# Binder substitutions against a Marinomonas DUF4250 protein

The target was the DUF4250 domain-containing protein from Marinomonas, possibly a single domain of it.

Target sequence: MNLNNQNIASMDINMLFSIINLKLRNDFSSLSSLCASFEIDEQRLIERLKSGGFHFETKENQFKRDSL

Starting minibinder sequence: EKKKKMSIKELFKLLKEEVKKELPGEDEEIREKFLEIISWFEEFFVGDDDDDYNEDKYEDILEFIQMNAESYDEDYKDLVEKVLKKVMKEIKQ

Co-folded model of the target and the binder:
């Protein structure tokens, strides 16, 4: 199954967080390269994960859960 | 002398086998839902051309499977912890 703009909008948010972070940790050196590879709107992905309480940390190349 | 080379396909096979081995404590539905979550991760990883063994990647996958399973219902916690502990042990042998 491929990530795409449709499933980033509808996938369970914890599942999306997990798949994106796994791909970033193991397959892609940047969020932009991941999004380019899957033809995903980077801002849309950031906003989807932000709505679930996650933010991107460039230094670690990972989304992280927002603090309490 | 031990040697262990596990493909990502074999990782998911082992995961599903360990879930099926667990005696249903109370509800087979919990076991079936855990299998469903595992299959979602499998769909995103098995079928890629990336079959190289990678212990750190496999540990990360198991960690995220655990997080996802526990986020659905605390009733899954005991089953999930038991299965993932056994699978983690197999990865590290």
């Amino acid at each position: 199954m491929n990530l795409n703009n449709q499933n980033i909008a509808s996938m369970d948010i914890n599942m999306l967080f997990s798949i994106i972070n796994l791909k970033l940790r193991n397959d892609f050196s940047s969020l932009s390269s991941l999004c380019a590879s899957f033809e995903i709107d980077e801002q849309r992905l950031i906003e989807r994960l932000k709505s679930g309480g996650f933010h991107f940390e460039t230094k670690e190349n990972q989304f992280k859960r927002d603090s309490l | 002398e031990k040697k262990k080379k596990m493909s990502i396909k074999e990782l998911f096979k082992l995961l599903k086998e360990e879930v099926k081995k667990e005696l249903p404590g109370e509800d087979e539905e919990i076991r079936e839902k855990f299998l469903e979550i595992i299959s979602w991760f499998e769909e995103f990883f098995v079928g890629d051309d990336d079959d190289d063994y990678n212990e750190d990647k496999y540990e990360d996958i198991l960690e995220f499977i655990q997080m996802n399973a526990e986020s659905y219902d605390e009733d899954y916690k005991d089953l999930v912890e038991k299965v993932l502990k056994k699978v983690m042990k197999e990865i590290k042998q």

All structures and binding effects here were computed rather than measured, and the predictions may be mistaken.

## I61T

I61T, in the binder's third helix, was predicted to be tolerated. Isoleucine and threonine both packed against target L22, so a smaller branched side chain apparently sufficed. A hydrogen bond from binder S71 to target N14 disappeared without evident cost. The starting design remained the baseline.

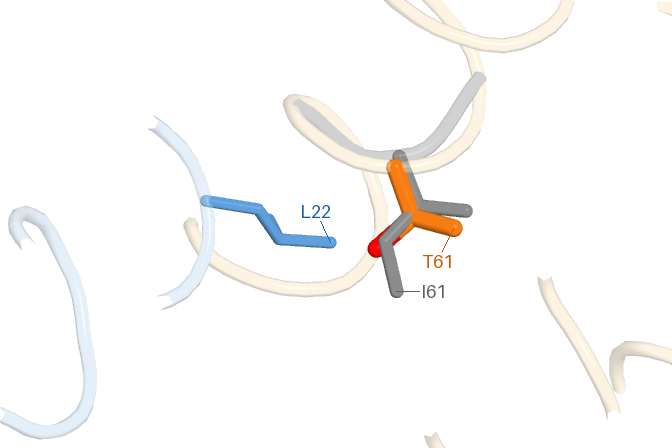
The I61T substitution beside target L22, with the old side chain in gray, the new one in orange and target residues in blue. Throughout, dashed lines are the polar contacts of just the one model drawn; some don't hold up in repeat predictions, and the text doesn't count them.

## M67N

M67N gave a predicted loss and was dropped. The methionine, in helix 3, had rested against target F17, while the asparagine variant could not be placed reliably on the target. A short polar amide was probably a poor partner for that aromatic ring.

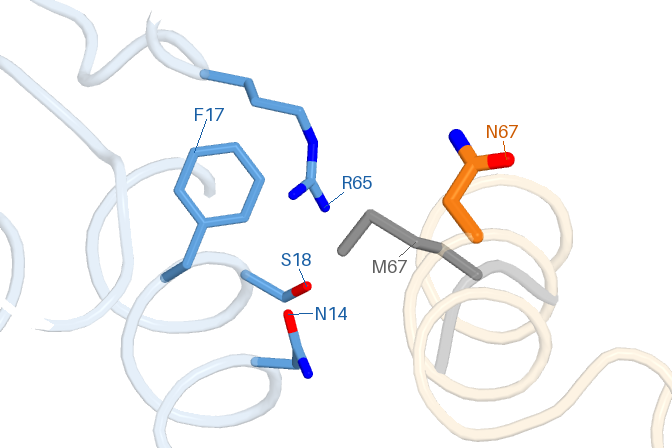
M67N with target N14, F17, S18 and R65.

## D60P

Predicted affinity was lower with D60P. The aspartate in helix 3 had packed against target R25 and formed a salt bridge with it. The variant yielded no dependable complex and was set aside. Removing the charge may have been responsible, and proline could also have distorted the helix.

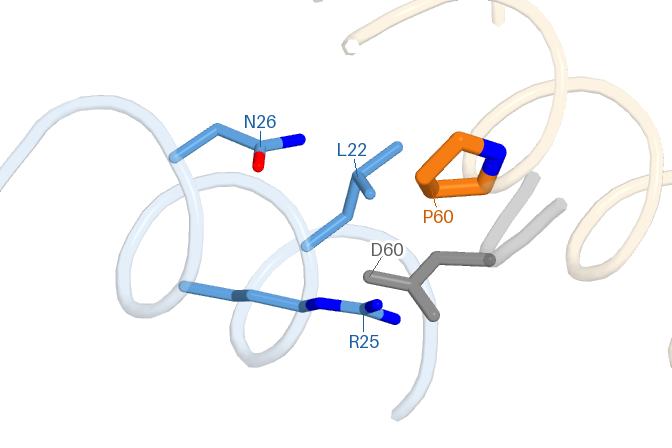
D60P with target L22, R25 and N26.

## F41W

F41W, in the binder's second helix, was inferior by the score and was not kept. The phenylalanine had sat among target M15, S18, I19 and L22, a mostly hydrophobic patch. With tryptophan the binding mode became uncertain, perhaps because the larger ring did not fit there.

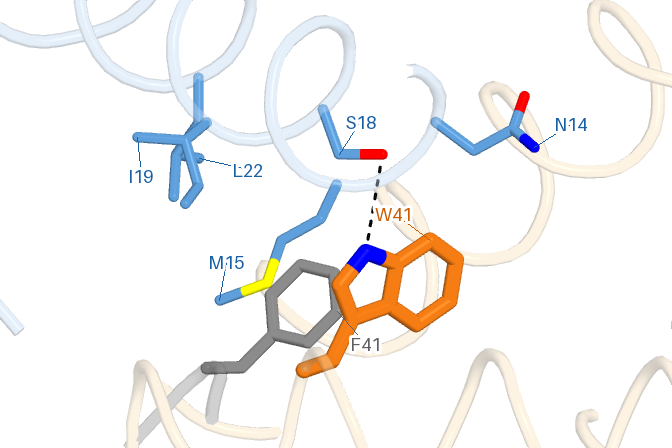
F41W with target N14, M15, S18, I19 and L22.

## F64M

F64M left predicted affinity about the same. Methionine preserved this helix 3 position's packing against target S18 and L22, suggesting that a ring was unnecessary. Elsewhere, binder F45 reached target K23 and binder K57 formed a salt bridge with target D27, while binder S71 lost its bond to target N14. The baseline did not change.

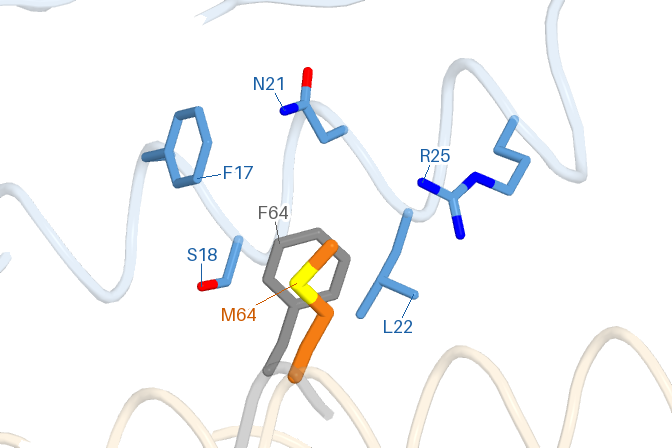
F64M with target F17, S18, N21, L22 and R25.

## E43G

E43G, in helix 2, produced neither a predicted gain nor a loss. The binder's hydrogen bond to target M1 ran from backbone to backbone, so glycine could make it too. Binder S71 again let go of target N14. The baseline kept its glutamate.

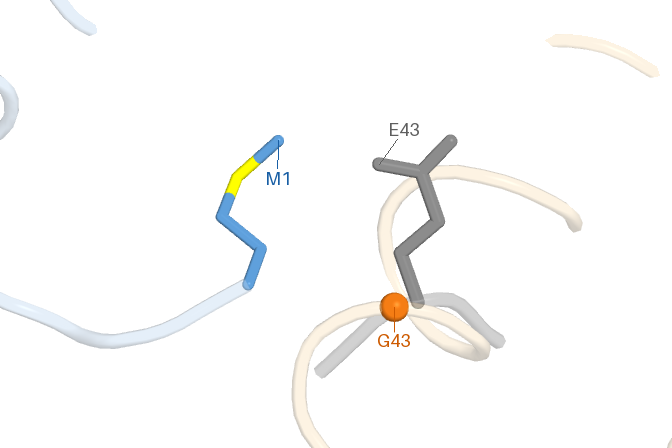
E43G beside target M1.

## F64L

F64L was predicted to be damaging and was discarded. Phenylalanine had packed against target S18 and L22, but leucine gave no trustworthy arrangement of the two proteins. Since methionine had been tolerated, leucine's shorter, branched shape seemed a likelier cause than the missing ring.

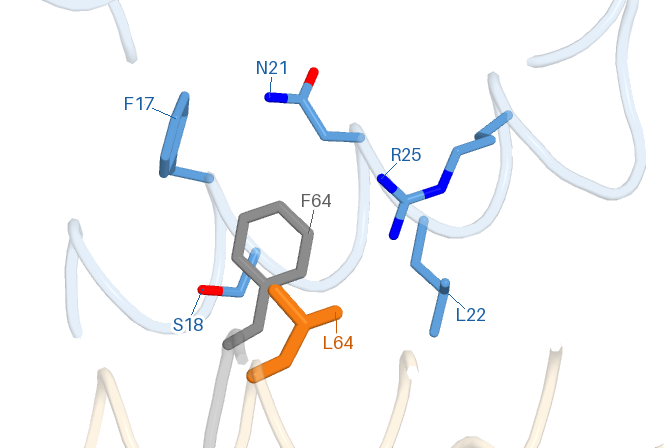
F64L with target F17, S18, N21, L22 and R25.

## M67S

The M67S variant was inferior to the baseline by the score. As with asparagine, the complex was too uncertain to read contacts from. Both results suggested that target F17 favored a longer, nonpolar partner, and the binder's methionine stayed.

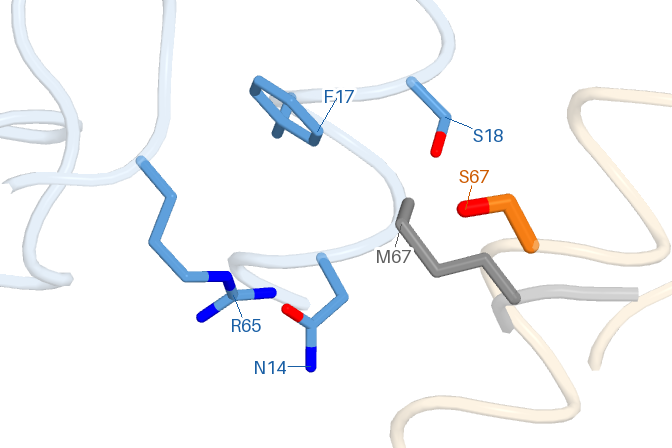
M67S with target N14, F17, S18 and R65.

## F64E

F64E brought a predicted gain and became the baseline. Glutamate retained the packing against target S18 and L22, and added a hydrogen bond to S18 and a salt bridge to target R25. Its carbon stem and charged tip appeared to suit a site where nonpolar and polar surfaces met.

Binder F45, K57 and D60 also gained contacts with target K23, D27 and N26, respectively. Binder F45 lost target I19, and binder N68 and S71 lost their contacts with target N14.

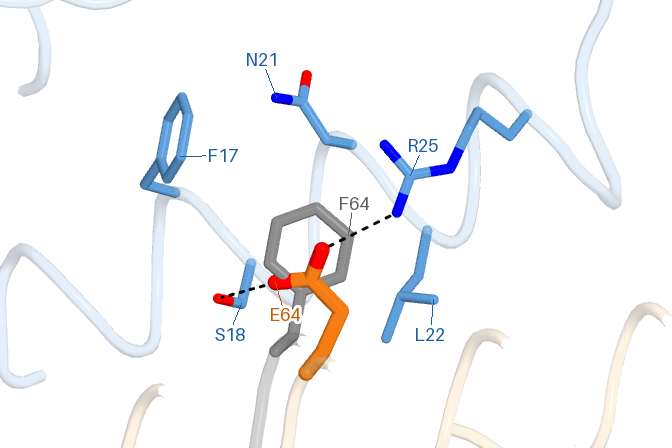
F64E with target F17, S18, N21, L22 and R25.

## D60T

A large predicted loss came with D60T. In the new baseline, the aspartate packed against target L22 and R25, formed a salt bridge with R25 and hydrogen-bonded to target N26. The threonine variant had no reliable placement and was dropped. A neutral hydroxyl evidently could not stand in for the carboxylate.

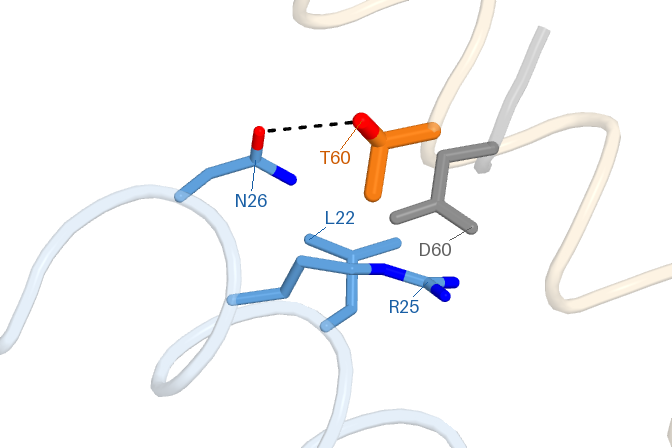
D60T with target L22, R25 and N26.

## F45W

F45W, in helix 2, was predicted to be severely damaging. The phenylalanine had lain against target L22 and K23, whereas tryptophan left the complex poorly defined. Its extra bulk may have crowded the target helix. The substitution was not carried forward.

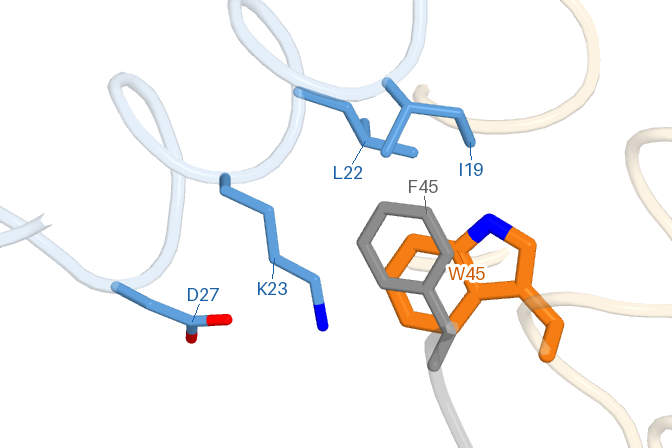
F45W with target I19, L22, K23 and D27.

## D60V

With D60V, predicted affinity was much lower, and no convincing complex emerged. Valine could replace neither the salt bridge to target R25 nor the hydrogen bond to target N26. Proline, threonine and valine all lacked the charge and all form helices less readily, so either property could have mattered. The binder kept D60.

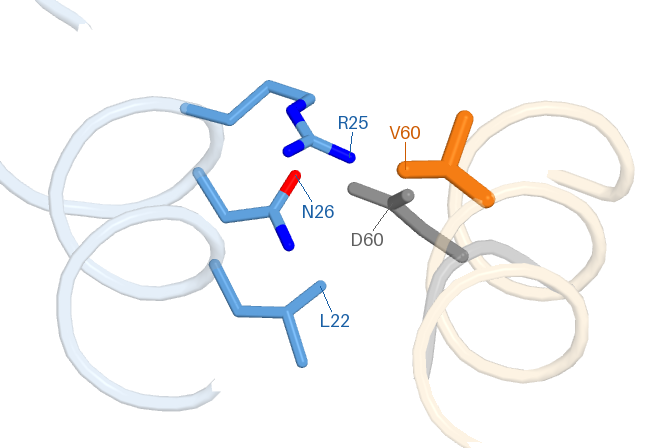
D60V with target L22, R25 and N26.

## W40T

W40T, in helix 2, was predicted to be advantageous and joined F64E in the baseline. Threonine packed against target M15 just as tryptophan had, and binder F45 regained target I19. The smaller side chain may have let the helix settle better, although the contacts explained little of the gain.

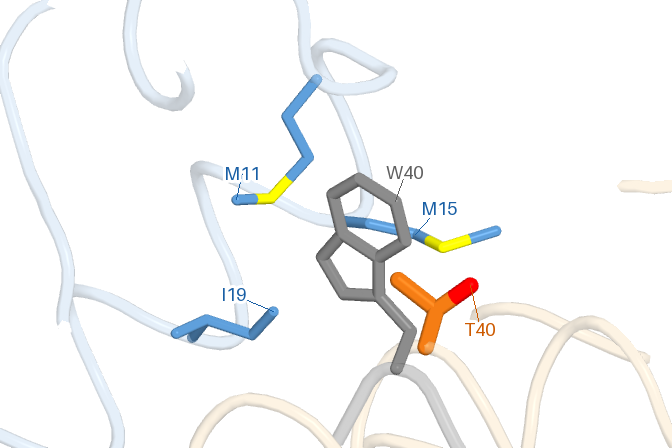
W40T with target M11, M15 and I19.

## F45L

F45L was superior by the score and was added to the baseline. Phenylalanine had touched target I19, L22 and K23, while leucine touched only L22. Elsewhere, binder E43 began packing against target M1, and binder Y72 hydrogen-bonded to target D12. Binder N68 left target M15 and bonded to the backbone of target N14 instead.

Taken with the tryptophan result, this suggested that less bulk at binder position 45 allowed a better overall fit, even with fewer local contacts.

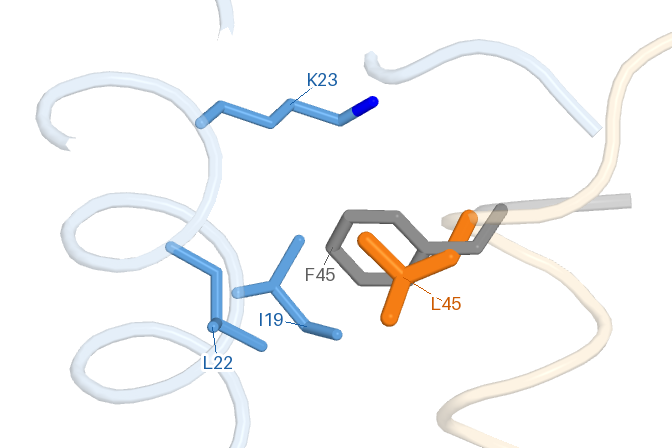
F45L with target I19, L22 and K23.

## S71R

S71R, in helix 3, was predicted to be tolerated, with no clear gain. The serine had no stable target contact in this baseline. Arginine packed against and hydrogen-bonded to target N14, but also came near the like charge of target R65. Binder N68 shifted from target N14 back to M15, and binder Y72 lost target D12. These effects may have cancelled, and serine was retained.

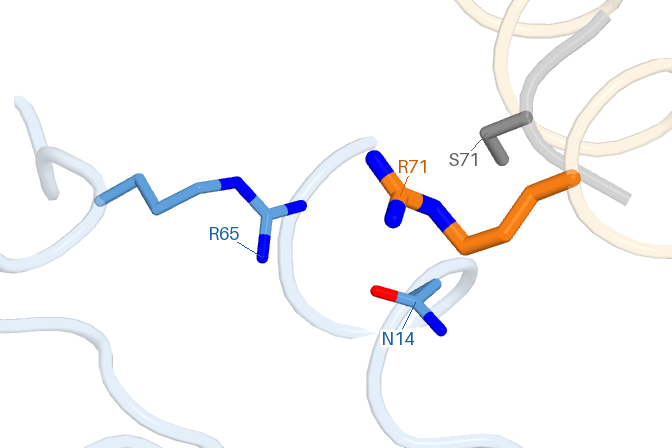
S71R with target N14 and R65.

## E64L

Predicted affinity was far lower for E64L, which was not kept. Leucine still packed against target S18 and L22, but lacked the hydrogen bond to S18 and the salt bridge to target R25. Binder D60 and Y72 lost their bonds to target N26 and D12, and binder N68 moved from target N14 to M15. The result supported the view that glutamate's polar contacts added something beyond packing.

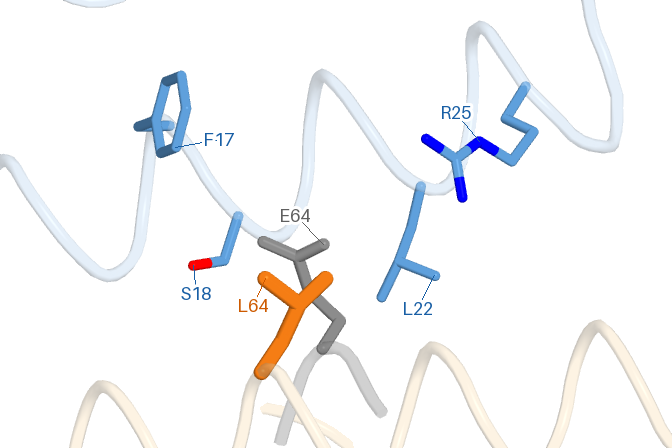
E64L with target F17, S18, L22 and R25.

## N68W

N68W, in helix 3, caused a large predicted loss. Asparagine had hydrogen-bonded to target S18 and the backbone of target N14. Tryptophan made neither bond and instead packed against target N14 and M15, while binder Y72 lost contact with target D12. Bulk seemed a poor exchange for a small, well-placed amide, and the baseline stood.

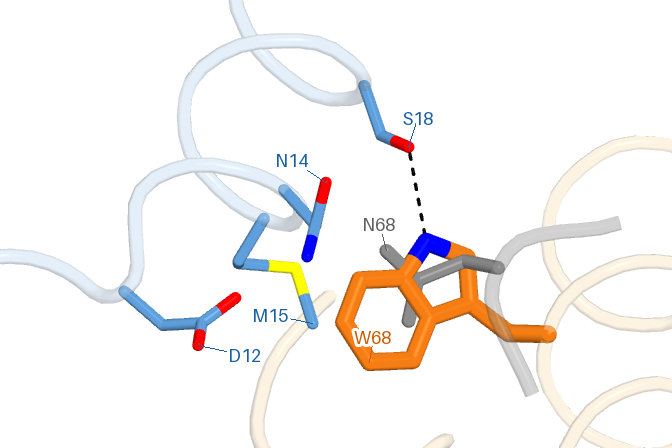
N68W with target D12, N14, M15 and S18.

## E64V

The E64V variant was far inferior by the score and was set aside. Like leucine, valine kept the packing against target S18 and L22 but gave up the polar bonds to target S18 and R25. Binder N68 gained a bond to the backbone of target M15, but binder F41, F44 and D60 lost contacts with target L22, K23 and N26, respectively. A short, branched hydrophobic residue again appeared unsuited to this site.

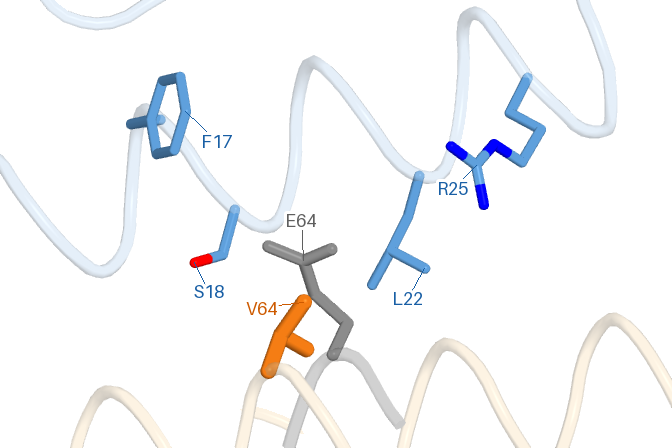
E64V with target F17, S18, L22 and R25.

## F41L

F41L was predicted to be damaging, so phenylalanine stayed. Leucine held on to target M15 and I19 but no longer reached target S18 or L22. With both a larger and a smaller replacement faring worse, phenylalanine seemed well sized to span this patch.

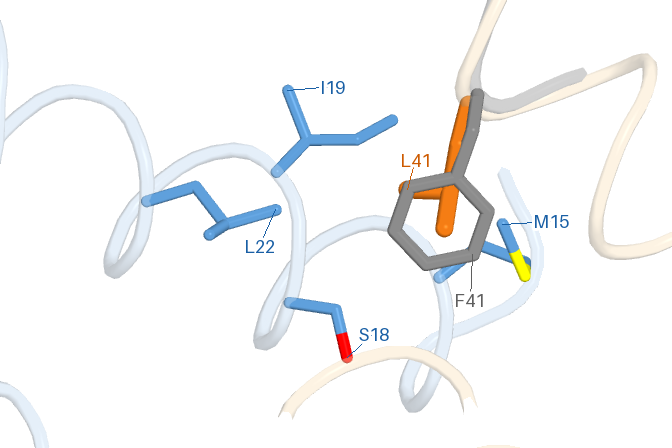
F41L with target M15, S18, I19 and L22.

## The resulting design

The best design combined W40T, F45L and F64E. It was far superior to the starting design by the score, and its interface was predicted with confidence.

Final sequence: EKKKKMSIKELFKLLKEEVKKELPGEDEEIREKFLEIISTFEEFLVGDDDDDYNEDKYEDILEEIQMNAESYDEDYKDLVEKVLKKVMKEIKQ

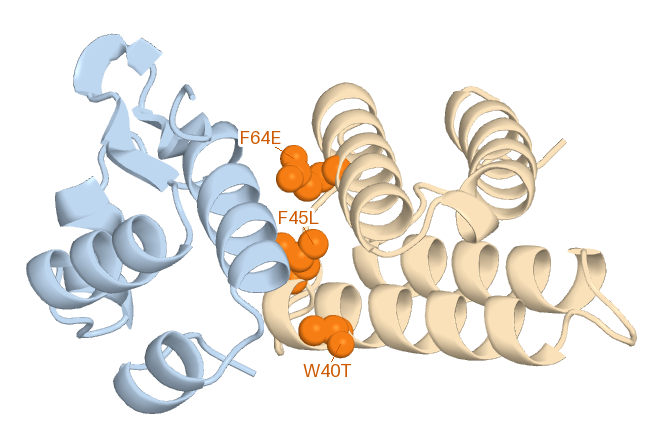
The final complex, with the target in pale blue, the binder in pale orange and the side chains that differ from the start as orange spheres.

## What the predictions favored

On binder helix 2, the predictions favored hydrophobic packing with carefully limited bulk. Phenylalanine was preferred at position 41, spanning target M15, S18, I19 and L22, while the smaller threonine at 40 and leucine at 45 did better than aromatic residues. Binder F44, never varied, covered target M1, N2, L3, N7, M11 and I19 and made a backbone hydrogen bond with target K23.

On binder helix 3, they favored acidic side chains at 60 and 64. Both paired with target R25, and they hydrogen-bonded to target N26 and S18, respectively. Asparagine was preferred at 68 for its bonds to target S18 and the N14 backbone. Methionine at 67 outperformed short polar residues in the starting design, although it was not among the final contacts. Binder K57 and Y72, also never varied, added bonds to target D27 and D12. Binder positions 43, 61 and 71 each tolerated the replacement tried.

The predictions argued against tryptophan at binder positions 40, 41, 45 and 68, leucine at 41, leucine or valine at 64, short polar residues at 67, and replacing the aspartate at 60 with proline, threonine or valine.